User: The target is a Mor transcription activator domain-containing protein from Nitrosomonadales.

Target sequence: MTEVVEMINDLIRAMREAGVAVPDGVAMEVETKMRQAYGGERLYIARLPKQNRAVQLAKLERHTQVEMALATGLTVRQVRRIRNGK

Starting antibody Fv: VH: EVQLLESGGGLEQPGGSLRLSCVVSGFTVNRYSMNWVRQAPGKGLEWVAIIWQSGGDKYHADSVKGRFTISRDDSKNTLFLQMNNLRAEDTAVYYCTTTTDNPLPNSFHFWGQGTLVTVSS VL: DIVMTQSPLSLPVSPGEPASISCRSTQSLLVGSNNYLDWYLQKPGQSPQLLIYLASNRFSGVPDRFSGSGSGTYFTLKISRVEAEDFGVYYCVQLLQLPLTFGQGTKLEIK

A model of the two together, with the target as the first chain:
Amino acid sequence: MTEVVEMINDLIRAMREAGVAVPDGVAMEVETKMRQAYGGERLYIARLPKQNRAVQLAKLERHTQVEMALATGLTVRQVRRIRNGK
Amino acid sequence: EVQLLESGGGLEQPGGSLRLSCVVSGFTVNRYSMNWVRQAPGKGLEWVAIIWQSGGDKYHADSVKGRFTISRDDSKNTLFLQMNNLRAEDTAVYYCTTTTDNPLPNSFHFWGQGTLVTVSS
Amino acid sequence: DIVMTQSPLSLPVSPGEPASISCRSTQSLLVGSNNYLDWYLQKPGQSPQLLIYLASNRFSGVPDRFSGSGSGTYFTLKISRVEAEDFGVYYCVQLLQLPLTFGQGTKLEIK
């Protein structure tokens, strides 16, 4: 699992590469706020942005519902609903 | 007490190379983001490059991109500017300076005395 | 790039008189409640020194006669009563976007 600090530093690097003069110390402030807001929660970041979820799930048809949920960023309930309702 | 001391300036021909050094005392060179700012004779200030406190992040002004490289050596407490393919318009006094965060986000707080680079045939 | 334009470029003043220098940016420098705009003084033969940060805050040791104001794209540095040690070149700088950019400078000189 990627540490939240690594994600924050990657974002700051991308912003600086885009020409935003992000000050030193911002990473620590953002980490504090993220831990306050999201600490103790499990978050999933899908590899692909939102798009046709049925198409994504069809490509994973050999996988369990849990594996499909992890790969697409859906809950297990959402995966089950889509697969059953087509 | 904080001191920034630039060296390595001098006379060079167009197309030549120089390496500027900025020796830091009073703090470690990775304590702050470090910058080079230059001033052509009789002209205003021009920002050249930054190396951010978090290692690996560098940004160079378009006028020097691909020719100049900012770097630092923590073991020598020294900031560097490698200057390749020098041009006449690079003639300037070069200052090293720090940027800080809170309460002075990005402000140039500490400055060296400058070192003169002259590029002429 | 954000272009910073100072006015005037030369400002003759007698000691004891007030002085006012303006700085305009091609893009707003306001993010949240902060304006990323500094003022620096470069005295003859010296390195620049910080006077005002975040548009309106005096840096430590800067006399009360210096004040900064403005927001967004237009900023002013005022000296209520010019002293002998105030002569030199004043620069504004934007600190929001890379490349960091300075105004052209305003030379405050004895009338």

All structures and outcomes discussed here are computed predictions, so real binding may differ.

The first round is L:Y36V, with each chain numbered sequentially, H: and L: marking the heavy and light chains, and target residues unprefixed. What happens?

Advisor: The variant is predicted to bind far worse. L:Tyr36 in CDR-L1 only grazes Pro23, yet with valine the complex has no reliable predicted arrangement. So slight a contact hardly explains the loss, and the ring may instead help support the surrounding loops.

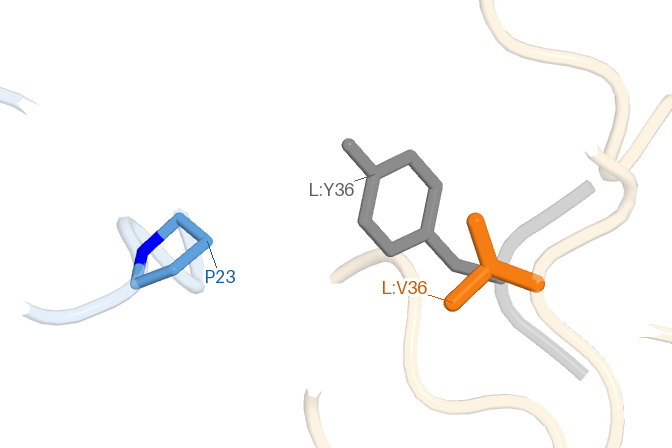
L:Y36V near Pro23, with the old side chain gray, the new one orange and target residues blue. Dashes in these pictures mark polar contacts in a single prediction; a bond that most other predictions lack is treated as absent in the text.

User: What about L:L98Y?

Advisor: Predicted binding is weaker. L:Leu98 in CDR-L3 lies against Gly19, Val20 and Ala21, and shares a backbone hydrogen bond with Gly19. The tyrosine variant cannot be placed with confidence, but its larger ring plausibly crowds this close approach.

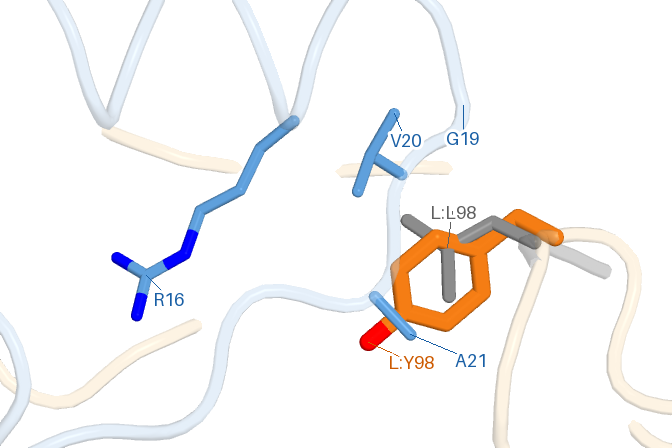
L:L98Y with Arg16, Gly19, Val20 and Ala21.

User: And L:L100Y, in the same loop?

Advisor: The modelled interface deteriorates sharply, leaving the starting design as the incumbent. L:Leu100 just brushes Ala21, and tyrosine gives no dependable binding geometry. There may be too little room for a rigid ring, though the contacts do not establish that.

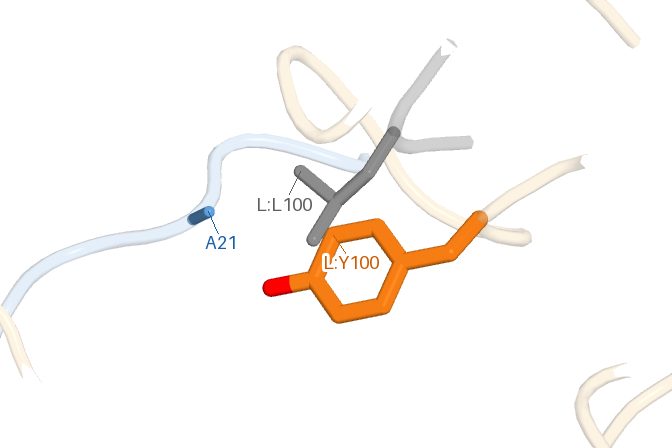
L:L100Y beside Ala21.

User: How does L:Q97M fare?

Advisor: This substitution is predicted to be beneficial and is carried forward. L:Gln97 in CDR-L3 only skims Gly19 and Ala21, whereas methionine settles against Gly19 and Val20. Its flexible, nonpolar side chain probably suits this hydrophobic target loop better than an amide does. H:Tyr59 also gains contact with Gly19.

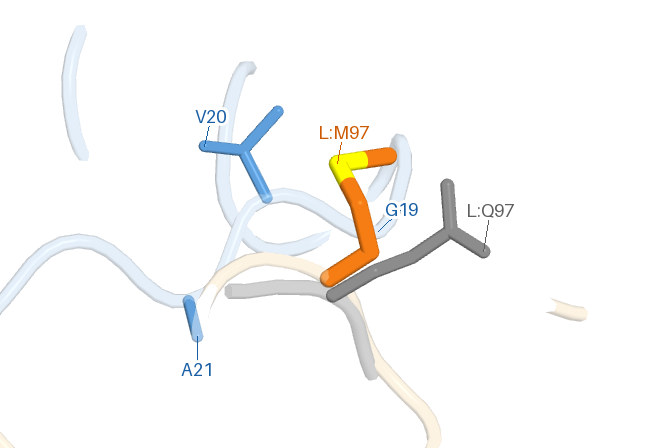
L:Q97M with Gly19, Val20 and Ala21.

User: What does L:M97R do to that new incumbent?

Advisor: Predicted binding is about the same, so methionine stays. Arginine trades the packing against Gly19 and Val20 for a hydrogen bond to the Ala18 backbone. Elsewhere, the H:Gln53 backbone gains a bond to Asp24, while H:Tyr59 leaves Gly19. The gains and losses seem to cancel.

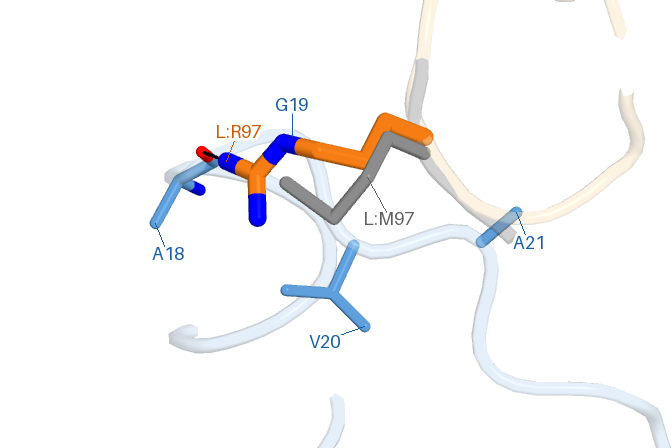
L:M97R with the target stretch from Ala18 to Ala21.

User: The next round is H:S54Y. What is the outcome?

Advisor: The modelled interaction gets stronger, making this the incumbent. H:Ser54 in CDR-H2 has no consistent contact with the target. Tyrosine rests against Ile8, Asp24, Ala27 and Met28, hydrogen-bonds to Glu31, and bonds through its backbone to Arg16 and Asp24. The likely advantage is a ring that covers a largely nonpolar helical surface while offering a hydroxyl to an acidic neighbour.

The surroundings adjust too. L:Leu98 gains packing against Arg16, while H:Ser33 loses its backbone bond to Asp24, H:Gln53 its packing against Asp24, and H:Tyr59 its contact with Gly19.

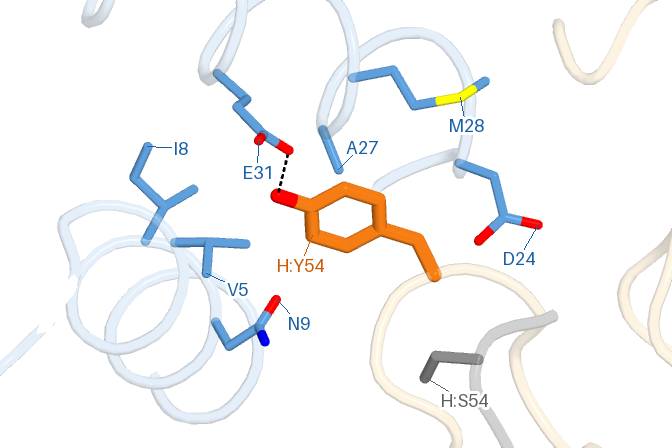
H:S54Y, with the old binder overlaid on the new pose, among target residues including Ile8, Asp24, Ala27, Met28 and Glu31.

User: With that tyrosine in place, how does L:M97R do?

Advisor: It is again predicted to be neutral, and methionine is retained. Arginine once more exchanges the Gly19 and Val20 packing for a bond to the Ala18 backbone. H:Trp52 switches from packing against Val22 to bonding with its backbone, and H:Asp57 gains packing against Arg16. Apparently either kind of contact serves at L:97.

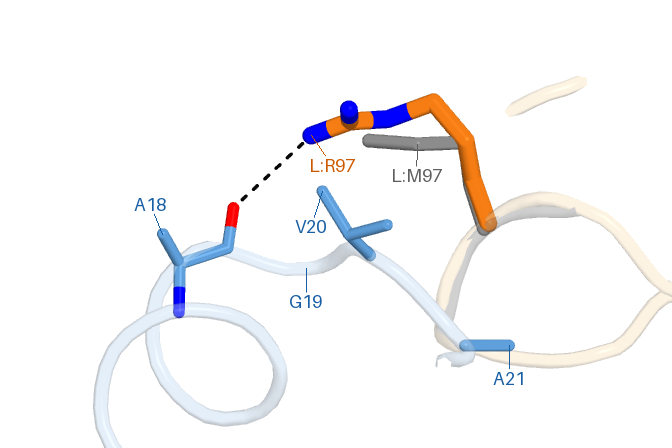
L:M97R beside Ala18, Gly19, Val20 and Ala21.

User: What about its neighbour, with L:L96M?

Advisor: The modelled interaction is essentially unchanged, and the incumbent stands. Leucine and methionine make the same backbone-to-backbone hydrogen bond with Ala21, which probably explains why exchanging these similar side chains matters little.

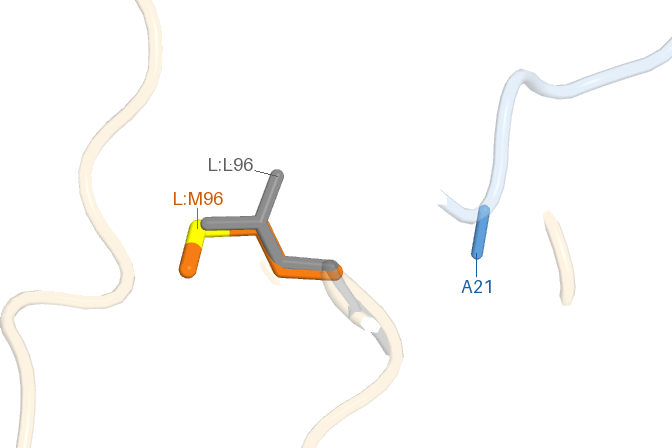
L:L96M next to Ala21.

User: Back in CDR-L1, what comes of L:Y36H?

Advisor: It is predicted to bind about as well, so tyrosine stays. The faint touch on Pro23 disappears, and histidine makes no lasting target contact. Taken with the valine result in the starting design, this suggests that a ring here matters more than reaching Pro23.

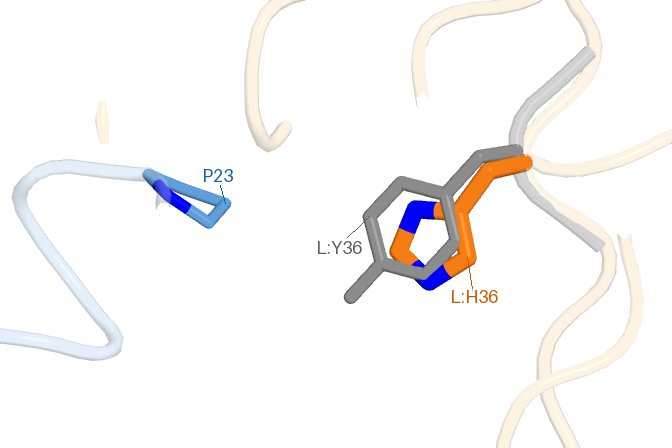
L:Y36H shown with Pro23.

User: How about H:G55P?

Advisor: The modelled interaction gets weaker. H:Gly55 in CDR-H2 scarcely reaches Asn9. Proline leans on Arg13 and H:Tyr54 gains a hydrogen bond to Asn9, but H:Asp57 loses its salt bridge with Arg13. That loss, perhaps along with proline's restricted backbone, may outweigh the added contacts.

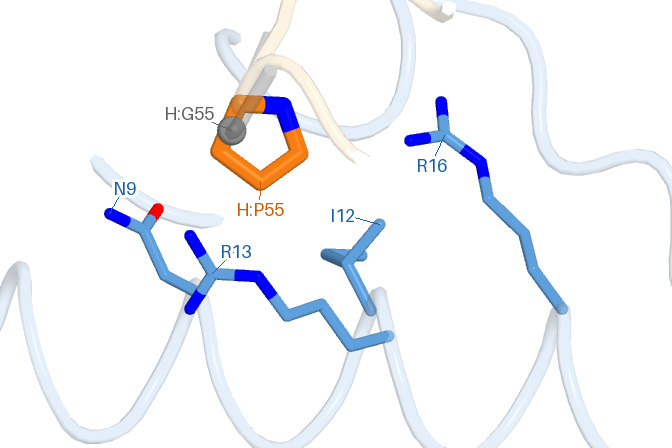
H:G55P with Asn9, Ile12, Arg13 and Arg16.

User: What happens with H:Y59N?

Advisor: The modelled interface improves, and this variant becomes the incumbent. By this stage H:Tyr59 in CDR-H2 hydrogen-bonds to the backbones of Arg13 and Glu17 and lies against Arg16 and Glu17. Asparagine has only glancing contact with Arg16 and Glu17, so the contacts do not explain the gain.

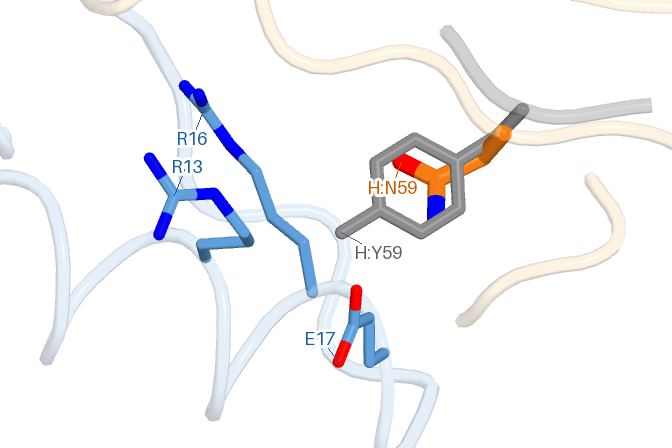
H:Y59N with Arg13, Arg16 and Glu17.

User: And H:Y54E?

Advisor: Predicted binding is much weaker. Glutamate gives up tyrosine's packing and hydrogen bonds, merely brushing Arg16 and Asp24. H:Ser33 and H:Gln53 pick up contacts with Asp24, evidently without compensating. Besides uncovering the nonpolar patch, the substitution puts a negative charge near Asp24 and Glu31, which is probably unfavorable.

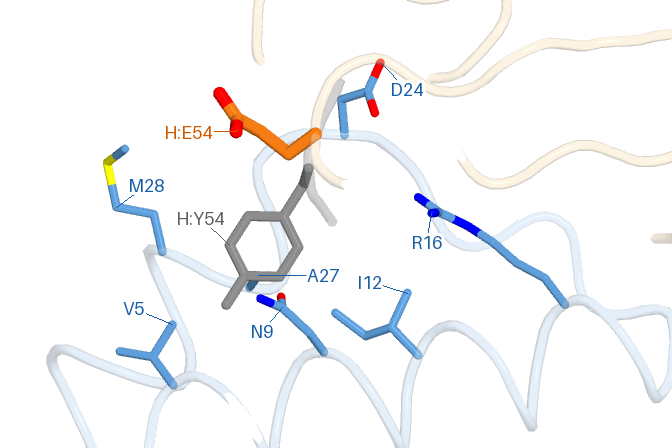
H:Y54E among target residues including Arg16, Asp24, Ala27 and Met28.

User: What is the effect of H:D57W?

Advisor: It is predicted to be strongly deleterious. H:Asp57 in CDR-H2 forms salt bridges with Arg13 and Arg16. Tryptophan spreads over Asn9, Ile12 and Arg13 but carries no charge, suggesting that extra packing cannot replace an acidic partner for these arginines.

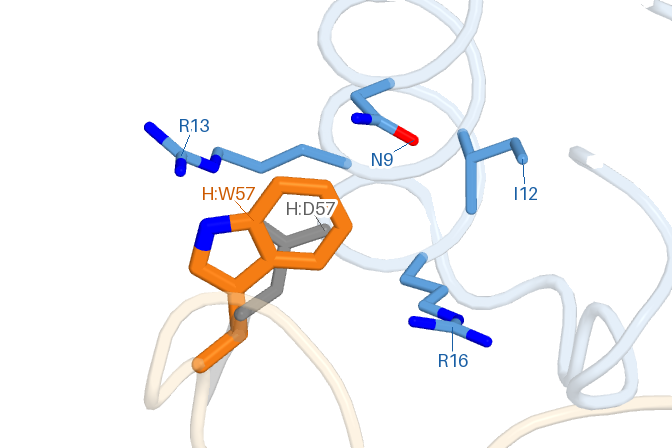
H:D57W with Asn9, Ile12, Arg13 and Arg16.

User: In CDR-H3, how does H:N106K turn out?

Advisor: This variant is predicted to bind far worse. H:Asn106 hydrogen-bonds to the Ala21 backbone and sits against Pro23, whereas lysine holds no steady contact. H:Gln53 gains packing and a backbone bond with Asp24, but the long, charged lysine seems poorly matched to the place the short amide occupies.

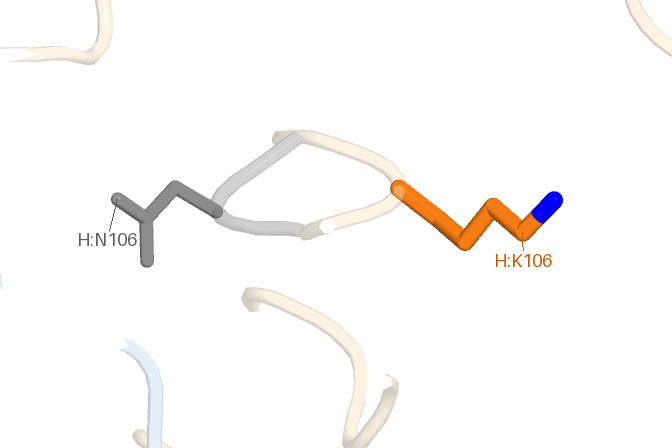
H:N106K, with the old binder overlaid on the new pose and no target residue near enough to draw.

User: And H:N106L at the same position?

Advisor: The modelled interface deteriorates, though less than with lysine, and asparagine stays. Leucine is close to asparagine in size and nestles against Ala21 and Pro23, but its side chain cannot hydrogen-bond. The missing bond to Ala21 is the likely cost.

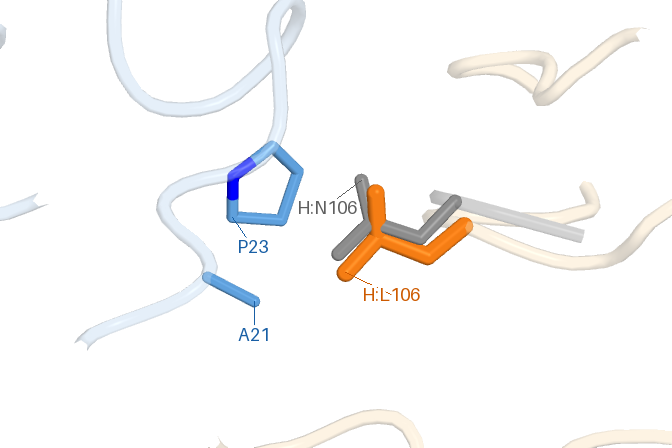
H:N106L with Ala21 and Pro23.

User: Which design is best overall, and what does this target want from a binder?

Advisor: The best design carries L:Q97M, H:S54Y and H:Y59N. It is predicted to bind far better than the start, with moderate confidence in the modelled interface.

Final sequence: VH: EVQLLESGGGLEQPGGSLRLSCVVSGFTVNRYSMNWVRQAPGKGLEWVAIIWQYGGDKNHADSVKGRFTISRDDSKNTLFLQMNNLRAEDTAVYYCTTTTDNPLPNSFHFWGQGTLVTVSS VL: DIVMTQSPLSLPVSPGEPASISCRSTQSLLVGSNNYLDWYLQKPGQSPQLLIYLASNRFSGVPDRFSGSGSGTYFTLKISRVEAEDFGVYYCVQLLMLPLTFGQGTKLEIK

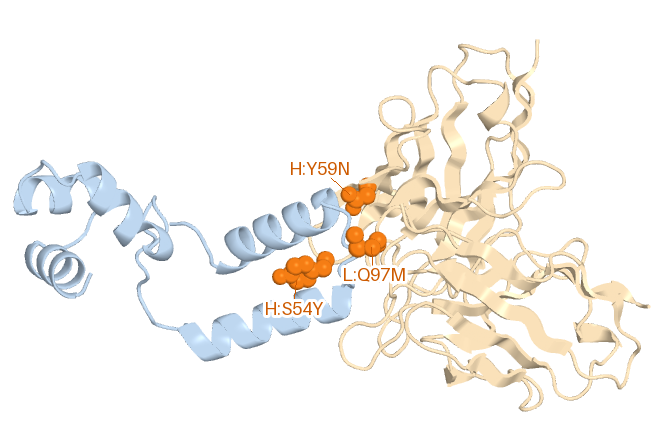
The whole final complex, with the target pale blue, the binder pale orange and side chains that differ from the start as orange spheres.

On the target's helices, the predictions favor tyrosine at H:54, covering Ile8, Ala27 and Met28 and reaching Glu31, and aspartate at H:57, pairing with Arg13 and Arg16. H:Trp52 adds packing against Arg16, Ala21 and Val22, and H:Ser33 bonds to Asp24. Asparagine is preferred to tyrosine at H:59, for unclear reasons.

Along the loop from Gly19 to Pro23, they favor hydrogen bonds to the target's backbone, flanked by nonpolar packing. The H:Asn106 amide and the backbones of L:Leu96 and L:Leu98 supply the bonds, while H:Pro105, L:Met97 and L:Leu98 supply packing. Arginine does about as well at L:97, as does methionine at L:96.

The predictions argue against tyrosine at L:98 or L:100, valine in place of a ring at L:36, proline at H:55, glutamate at H:54 and lysine at H:106. They also disfavor trading the H:Asp57 salt bridges or the H:Asn106 hydrogen bond for more hydrophobic contact.